# Designing a minibinder against a DUF4440 domain-containing protein

The target is a DUF4440 domain-containing protein from Bacteroidota.

Target sequence: MKDQIMTNKQQIELVMTAFVKAGDNSDINLLDVVLHEDFRVTSNRFMGTSGVTVIDKKQYIANVRKGVFGGIPRKMKIESINYCESIANVTLRLESAENHFVSYNSLFLDFDNRWKLIHNLAVVNAK

Starting binder sequence: MTLEEFLESADEKAKEDVLIAFAVLLLYDKSDEEIISGLKRRGLPPDDEDLEAMKSEVREYIEENQ

This is the structural model for those sequences.
């Protein structure tokens, strides 16, 4: 007997929740599972720079491992989920003790029918 | 502490963190060995019965959040 089936929306919510919790808990193994192999983070004016920064999955996980990213608890609110066939967008609002975050996230349904995060676009503002 | 002790005594946020991680690993057909490794890194080494109990807890969690 197969385990119970999650709907697409349920899987997308689970993946986004797991992504946030994995970063907050520095759980690089969970990150490896939920991130698409072509995952990118794109940031505008990262750390006060004047340009666009793009990092890939390996770099993102390395930064979490080193403590450059993550390791700080955040409250999460999903503001919207939209999906069509094999693509999805999720808008998140996050809050830590010191910061507010807004992120726009893209997910793909992989060939194994598992939703994975492929792009994160985020802004961080001090409270 | 054991996994069973954790599930009985942890606050709801801490329990939810573990259930979410475990739900993803189950959804993505990760091996029991990978799951056990994740629990051990969290300080929650499972005994022989803990994995099946956790799978049941995860299924209930998913159903409640449909």
């Amino acid at each position: 007997m197969k385990d119970q089936i999650m709907t697409n929306k349920q899987q997308i919510e689970l993946v986004m929740t797991a992504f946030v919790k994995a970063g907050d808990n520095s759980d690089i193994n969970l990150l490896d599972v939920v991130l698409h192999e072509d995952f990118r983070v794109t940031s505008n004016r990262f750390m006060g720079t004047s340009g666009v920064t793009v990092i890939d999955k390996k770099q993102y996980i390395a930064n979490v491992r080193k403590g450059v990213f993550g390791g700080i608890p955040r409250k999460m609110k999903i503001e919207s989920i939209n999906y069509c066939e094999s693509i999805a967008n999720v808008t998140l609002r996050l809050e830590s003790a010191e910061n507010h975050f807004v992120s726009y996230n893209s997910l793909f349904l992989d060939f194994d029918n598992r939703w994975k995060l492929i792009h994160n676009l985020a802004v961080v503002n001090a409270k | 502490m054991t996994l069973e002790e954790f599930l009985e005594s942890a606050d709801e946020k801490a329990k939810e963190d573990v259930l979410i991680a475990f739900a993803v690993l189950l959804l993505y057909d990760k091996s029991d060995e990978e799951i056990i490794s994740g629990l051990k890194r969290r300080g929650l080494p499972p005994d022989d019965e803990d994995l099946e109990a956790m799978k049941s807890e995860v299924r209930e969690y998913i159903e409640e959040n449909q």

Every structure and binding outcome here is a computer prediction, not a measurement.

## The binder's second helix and C-terminal end

What happens with threonine in place of Val24 and phenylalanine in place of Tyr28, both in the binder's second helix? Predicted affinity rises sharply, and this design becomes the running best. The starting binder has no reliable placement on the target. Now Thr24 rests against the target's Ala18 and Leu30, while Phe28 nestles among its Val15, Val33, Val34, Arg114 and Lys116. A ring without a hydroxyl may suit those valines, though either mutation could account for the gain.

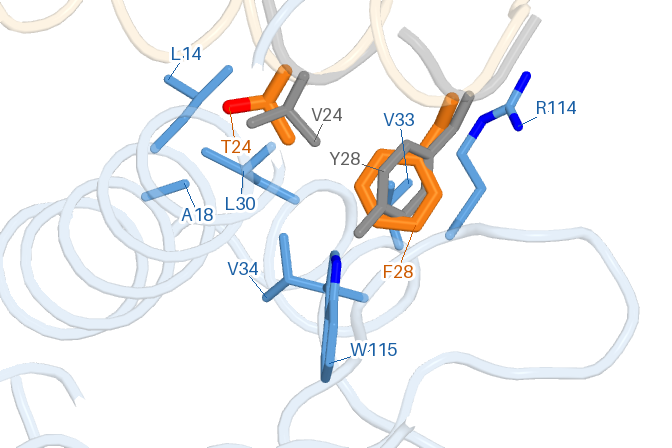
Phenylalanine in place of Tyr28 and threonine in place of Val24, with old side chains gray, new ones orange and target residues, including Ala18, Leu30 and Val33, blue. These views use one predicted model apiece and draw its polar contacts as dashes; a bond that most other predictions lack is treated as absent in the text.

How does the binder fare with phenylalanine in place of Leu26 and, in the fourth helix, arginine in place of Ile62? It is predicted to bind far more weakly. Both original residues touch the target's Met1, and Ile62 also meets its Met6, but the variant cannot be placed with confidence. Added bulk or charge beside these methionines may be responsible.

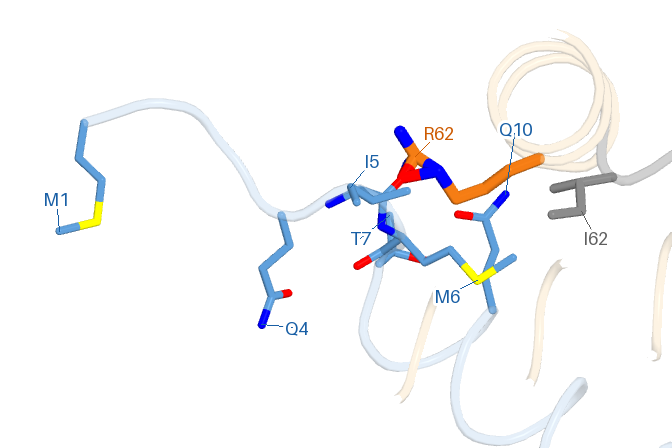
Arginine in place of Ile62, with the target's Met1, Ile5 and Met6.

What about isoleucine in place of both Phe28 and the terminal Gln66? The modelled interface deteriorates badly. Ile28 keeps the target's Val33 and Arg114 but loses Val15, Val34 and Lys116, suggesting that a short, branched side chain lacks reach. Ile66 trades a hydrogen bond to the target's Gln10 for packing against Gln10 and Glu13, which may also matter.

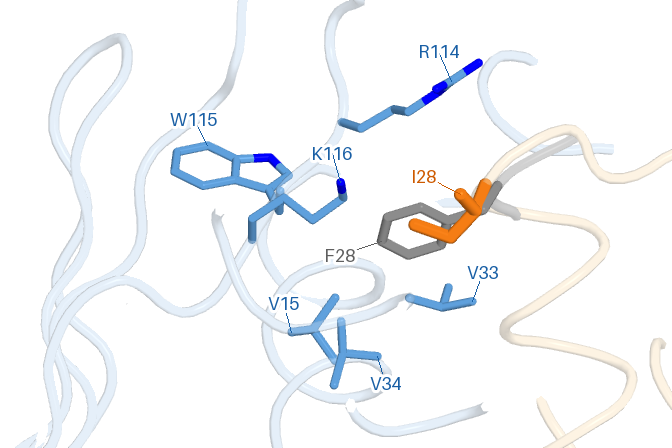
Isoleucine in place of Phe28, with the target's Val15, Val33, Arg114 and Lys116.

## Around the target's Lys21 and Asp27

What follows from arginine in place of Lys13 and leucine in place of Ile20, both in the second helix? Predicted affinity falls steeply. Leu20 retains the target's Thr17, Ala18 and Lys21 but loses Leu14, and Arg13 gives up lysine's faint contacts. The binder's Glu16 also loses its salt bridge to the target's Lys21, so the cost may extend beyond the mutated positions.

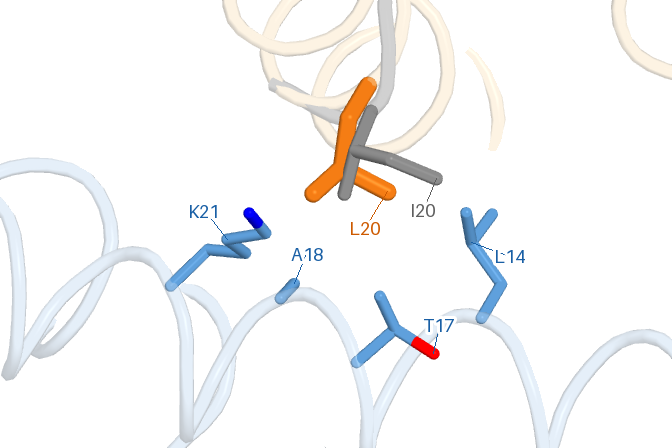
Leucine in place of Ile20, with the target's Leu14, Thr17, Ala18 and Lys21.

And aspartate in place of Glu16, with tyrosine in place of Arg42 in the third helix? The pair is computed to be favorable and is carried forward. The shorter Asp16 only grazes the target's Lys21, and Tyr42 hydrogen-bonds to the target's Asp27, in both cases replacing a salt bridge. Compensation may come from the binder's Arg41, which now lies against Asp27 and hydrogen-bonds to the target backbone at Asn25 and Ser26.

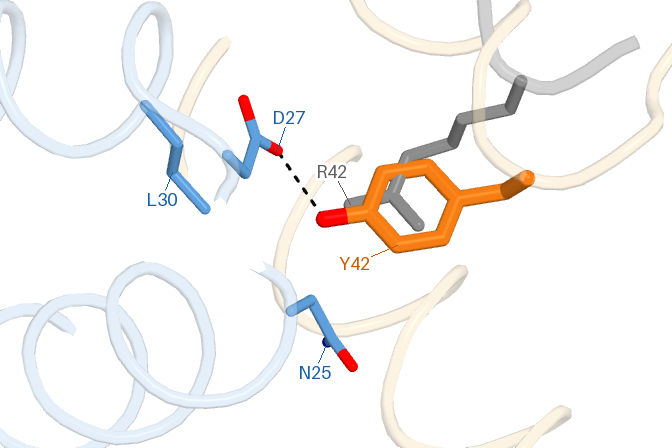
Tyrosine in place of Arg42, with the target's Asn25, Asp27 and Leu30.

How does the second helix take tyrosine in place of Asp17 and arginine in place of Ala23? Predicted binding is much weaker, and no dependable pose emerges. In the running best, Ala23 touches the target's Leu14, while Asp17 forms a salt bridge with its Lys21 and a hydrogen bond with its Asn25. Tyrosine is bulky and lacks the charge for that bridge, a plausible cause that this round does not isolate.

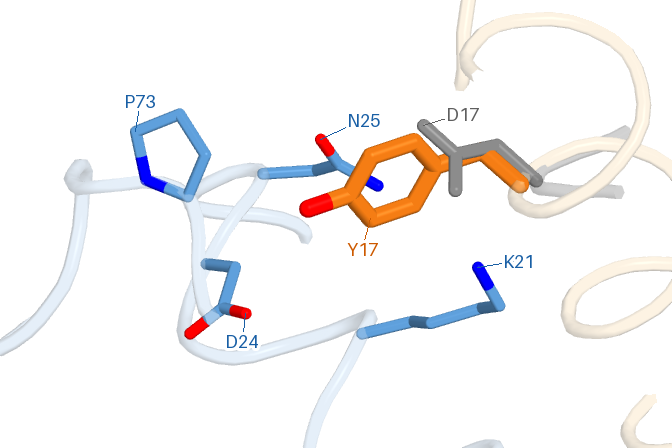
Tyrosine in place of Asp17, overlaid on the earlier design's pose beside the target's Lys21 and Asn25.

What does serine in place of Lys13 do alongside phenylalanine in place of Ile62? Predicted affinity hardly moves, so the running best stands. Serine gives up only glancing contacts with the target's Asn25 and Pro73. Ile62 has no steady partner at this stage, and Phe62 merely brushes the target's Met6 and Gln10.

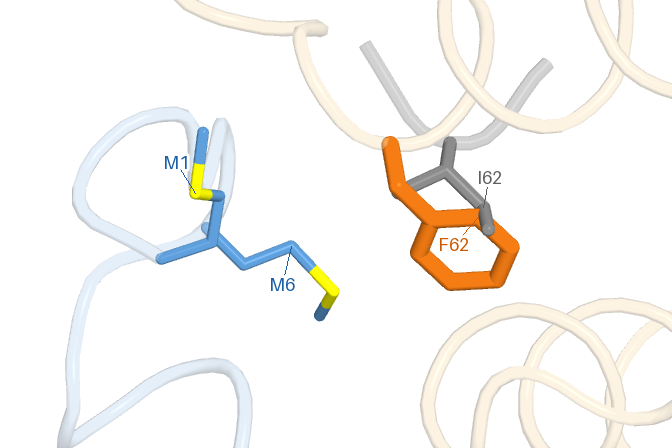
Phenylalanine in place of Ile62, with the target's Met1 and Met6.

What if phenylalanine in place of Ile62 comes with valine in place of Ile20? The design is again predicted to bind about as tightly, and neither mutation is kept. Val20 holds the target's Thr17, Ala18 and Lys21 but lets go of Leu14, which the binder's Phe62 picks up.

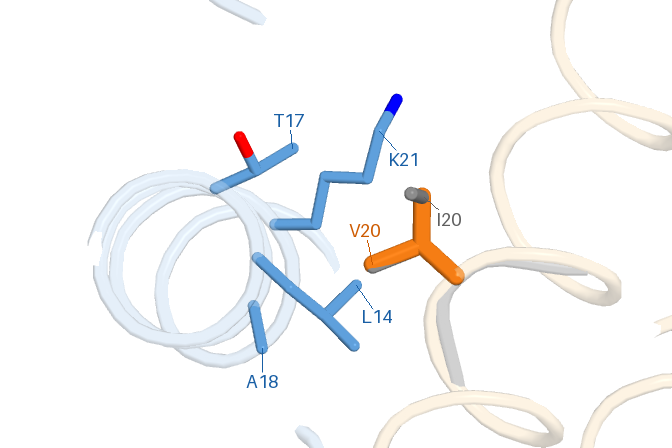
Valine in place of Ile20, with the target's Leu14, Thr17, Ala18 and Lys21.

Where does serine in place of Leu25 lead, together with phenylalanine in place of Tyr42? The combination is computed to be strongly unfavorable, with no trustworthy placement. Phenylalanine lacks the hydroxyl that lets Tyr42 hydrogen-bond to the target's Asp27. Leu25 only skims the target's Asn29, Leu30 and Val33, but serine, a poorer helix former, could unsettle the binder's second helix.

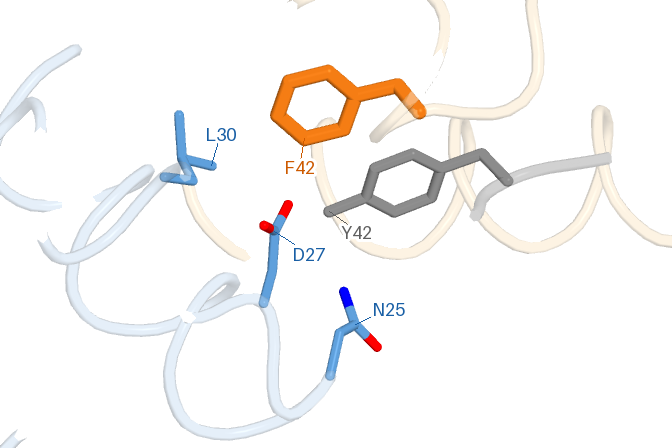
Phenylalanine in place of Tyr42, overlaid on the earlier design's pose near the target's Asn25, Asp27 and Leu30.

How about valine in place of Ile20 with aspartate in place of the loop residue Pro45? The modelled interface improves, and both join the running best. Val20 again keeps the target's Thr17, Ala18 and Lys21 while losing Leu14, and neither residue at position 45 steadily touches the target. The contacts do not explain this gain.

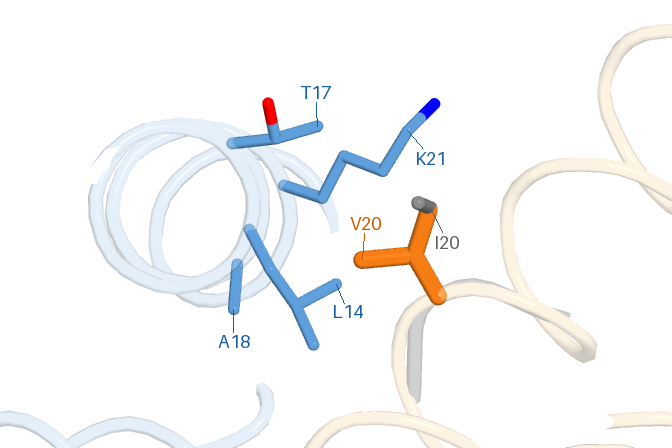
Valine in place of Ile20, beside the target's Leu14, Thr17, Ala18 and Lys21.

## Along the target's Leu14 and Asn29

What comes of serine in place of Asp16 and arginine in place of Ala23? Predicted affinity stays about level, and the running best is unchanged. Asp16, which by now forms a salt bridge with the target's Lys21, gives way to a serine that hydrogen-bonds to it. Arg23 leans on the target's Leu14 as alanine does. Its tolerance here points toward Tyr17 as the problem in their earlier pairing.

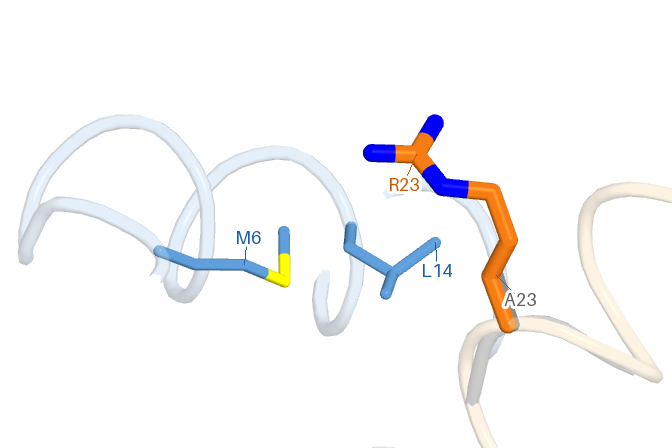
Arginine in place of Ala23, with the target's Met6 and Leu14.

What is the effect of lysine in place of both Leu25 and the fourth helix's Arg59? The pair is computed to be roughly neutral and is left behind. Lys25, like leucine, makes only marginal contact with the target's Asn29 and Leu30, and position 59 has no steady partner either way. Leucine therefore seems dispensable at position 25.

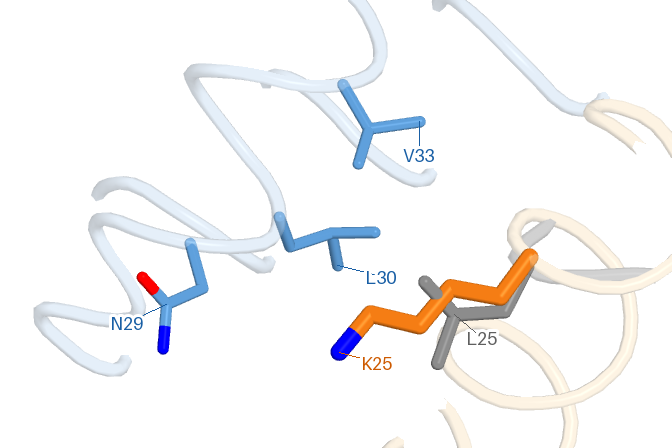
Lysine in place of Leu25, with the target's Asn29, Leu30 and Val33.

How does the design respond to glutamate in place of Asp17 and, in the third helix, glutamine in place of Gly38? It is predicted to bind more weakly. Where glycine scarcely reaches the target, Gln38 adds hydrogen bonds to its Asp27 and Asn29. Glu17, however, loses aspartate's bonds to the target's Lys21 and Asn25. The charge is the same, so side-chain length probably matters at position 17.

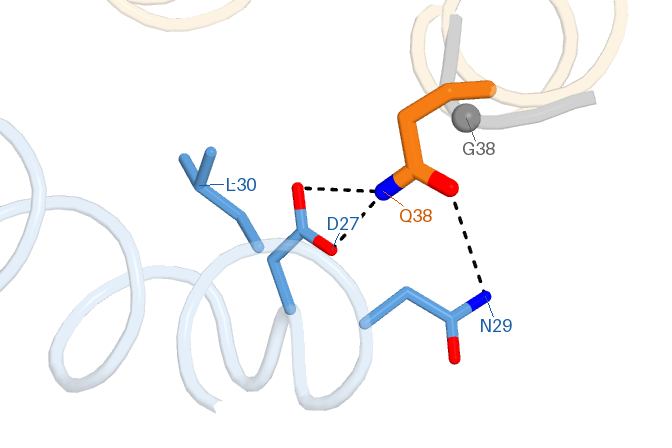
Glutamine in place of Gly38, with the target's Asp27, Asn29 and Leu30.

What about histidine in place of Leu27, late in the second helix, and lysine in place of Gln66? Predicted binding is essentially unchanged, and neither is adopted. His27 preserves leucine's contacts with the target's Gln11, Leu14 and Arg114, adding Met6 and a hydrogen bond to Gln11. Lys66 loosens contact with the target's Gln10. These effects may cancel, or each may be small.

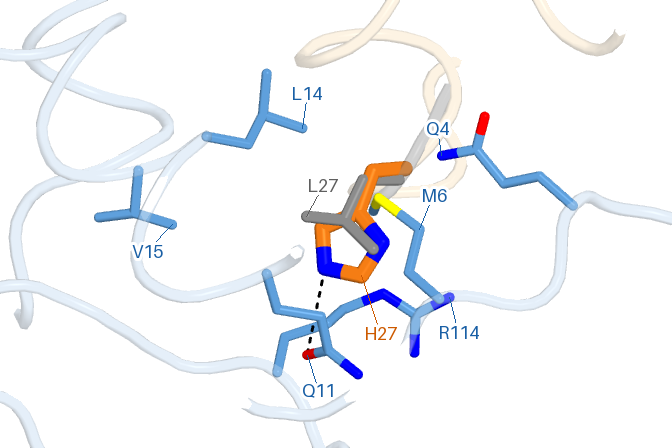
Histidine in place of Leu27, with the target's Met6, Gln11, Leu14 and Arg114.

What happens with tryptophan in place of Val20 and histidine in place of Gln66? The modelled interface deteriorates. Trp20 reaches the target's Leu14 but loses its Ala18, and the binder's Ala23 parts from Leu14. The large ring may fit poorly between the helices, although His66 also has less contact with the target's Gln10.

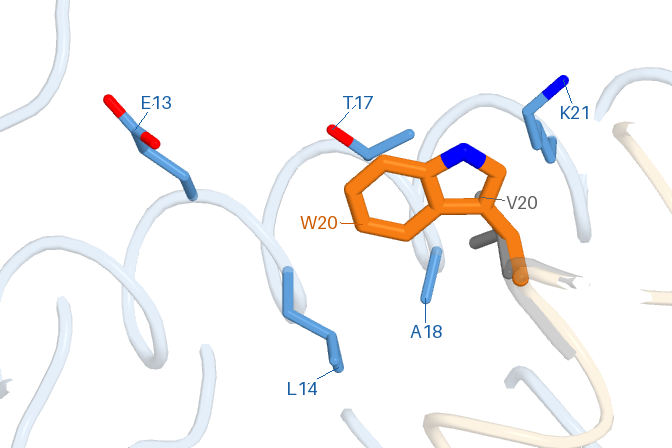
Tryptophan in place of Val20, with the target's Leu14, Thr17, Ala18 and Lys21.

## The two ends of the binder's second helix

What results from methionine in place of Lys13 and serine in place of Asp29, in the loop just past the helix? Predicted affinity falls. Light contacts vanish, those of Lys13 with the target's Asn25 and Pro73 and that of Asp29 with its Arg114. Indirect losses may count too: the binder's Phe28 and Lys30 leave the target's Val34 and Val33, respectively, and the binder's Arg41 loses its bond to the Asn25 backbone.

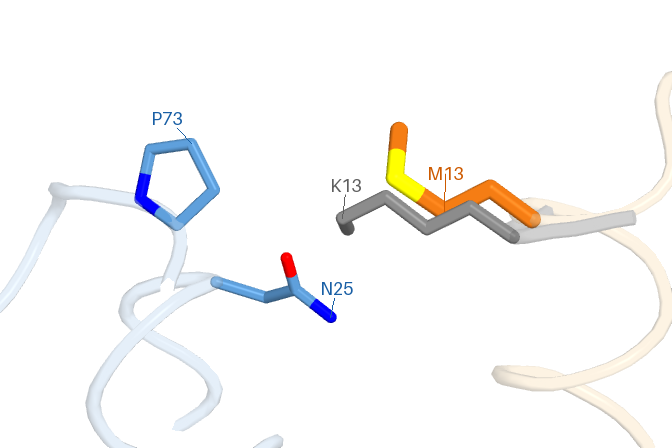
Methionine in place of Lys13, with the target's Asn25 and Pro73.

And glycine in place of both Asp16 and Phe28? This binder is predicted to bind far more weakly and finds no convincing pose. It lacks both the acid that pairs with the target's Lys21 and the ring that sits among its Val15, Val33 and Val34. Glycine also tends to destabilize helices, which could compound the loss.

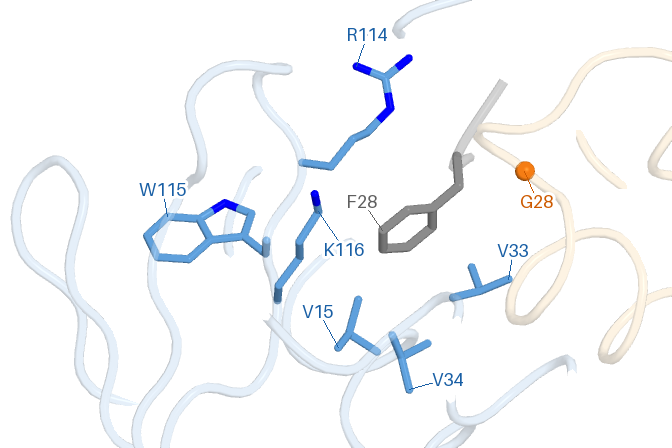
Glycine in place of Phe28, overlaid on the earlier design's pose among the target's Val15, Val33, Val34 and Lys116.

What does glutamine in place of Phe28 do together with phenylalanine in place of Ile62? The design is predicted to bind more tightly, and both mutations are kept. Gln28 gives up some of the ring's packing but stays against the target's Val33 and Lys116, and hydrogen-bonds to Lys116 and the backbone of the target's Trp115. Phe62 spreads across the target's Ile5, Met6 and Gln10, where isoleucine now meets only Met6. Earlier rounds with Phe62 show no gain, which hints at a role for Gln28 without isolating it.

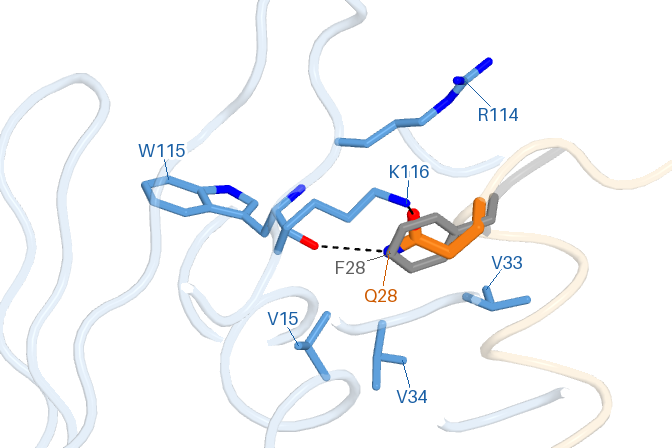
Glutamine in place of Phe28, with the target's Val33, Trp115 and Lys116.

## The whole interface

That design is the best overall and is predicted to bind far more tightly than the start. It differs from the start by Asp16, Val20, Thr24, Gln28, Tyr42, Asp45 and Phe62.

Final binder sequence: MTLEEFLESADEKAKDDVLVAFATLLLQDKSDEEIISGLKRYGLDPDDEDLEAMKSEVREYFEENQ

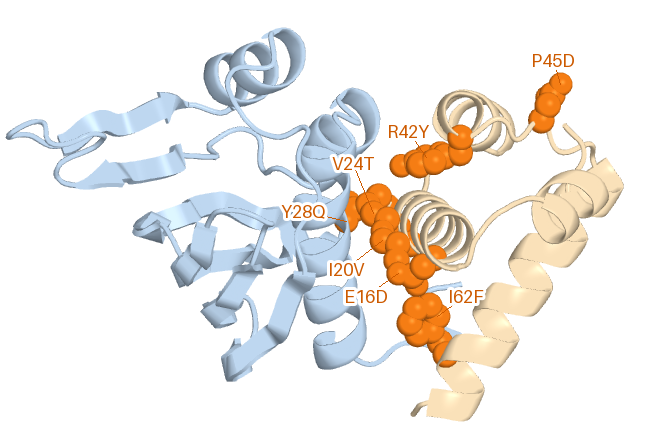
The final complex, with the target pale blue, the binder pale orange and side chains that differ from the start as orange spheres.

The predictions favor a binder whose second helix carries most of the interface. At one end, Asp16 and Asp17 pair with the target's Lys21, while Lys13 and Asp17 hydrogen-bond to its Asn25. Position 16 appears to accept other polar residues, whereas position 17 seems to need aspartate. In the middle, compact branched side chains suit the surface around the target's Ala18: valine or isoleucine at 20 and threonine at 24. Further along, Leu27 covers the target's Leu14, position 28 favors glutamine or phenylalanine reaching both its Val33 and Lys116, and Asp29 pairs with its Lys2 and Arg114.

On the flanks, the favored design offers the target's Asp27 a positive charge and a hydrogen-bond donor, through Arg41 and Tyr42, and sets a hydrophobic residue at 62 against the target's Met6.

The predictions argue against leucine or tryptophan at binder position 20, tyrosine or glutamate at 17, isoleucine or glycine at 28, phenylalanine at 42 and arginine at 62. Each of these comes paired with another mutation, so every preference for a single residue remains an inference.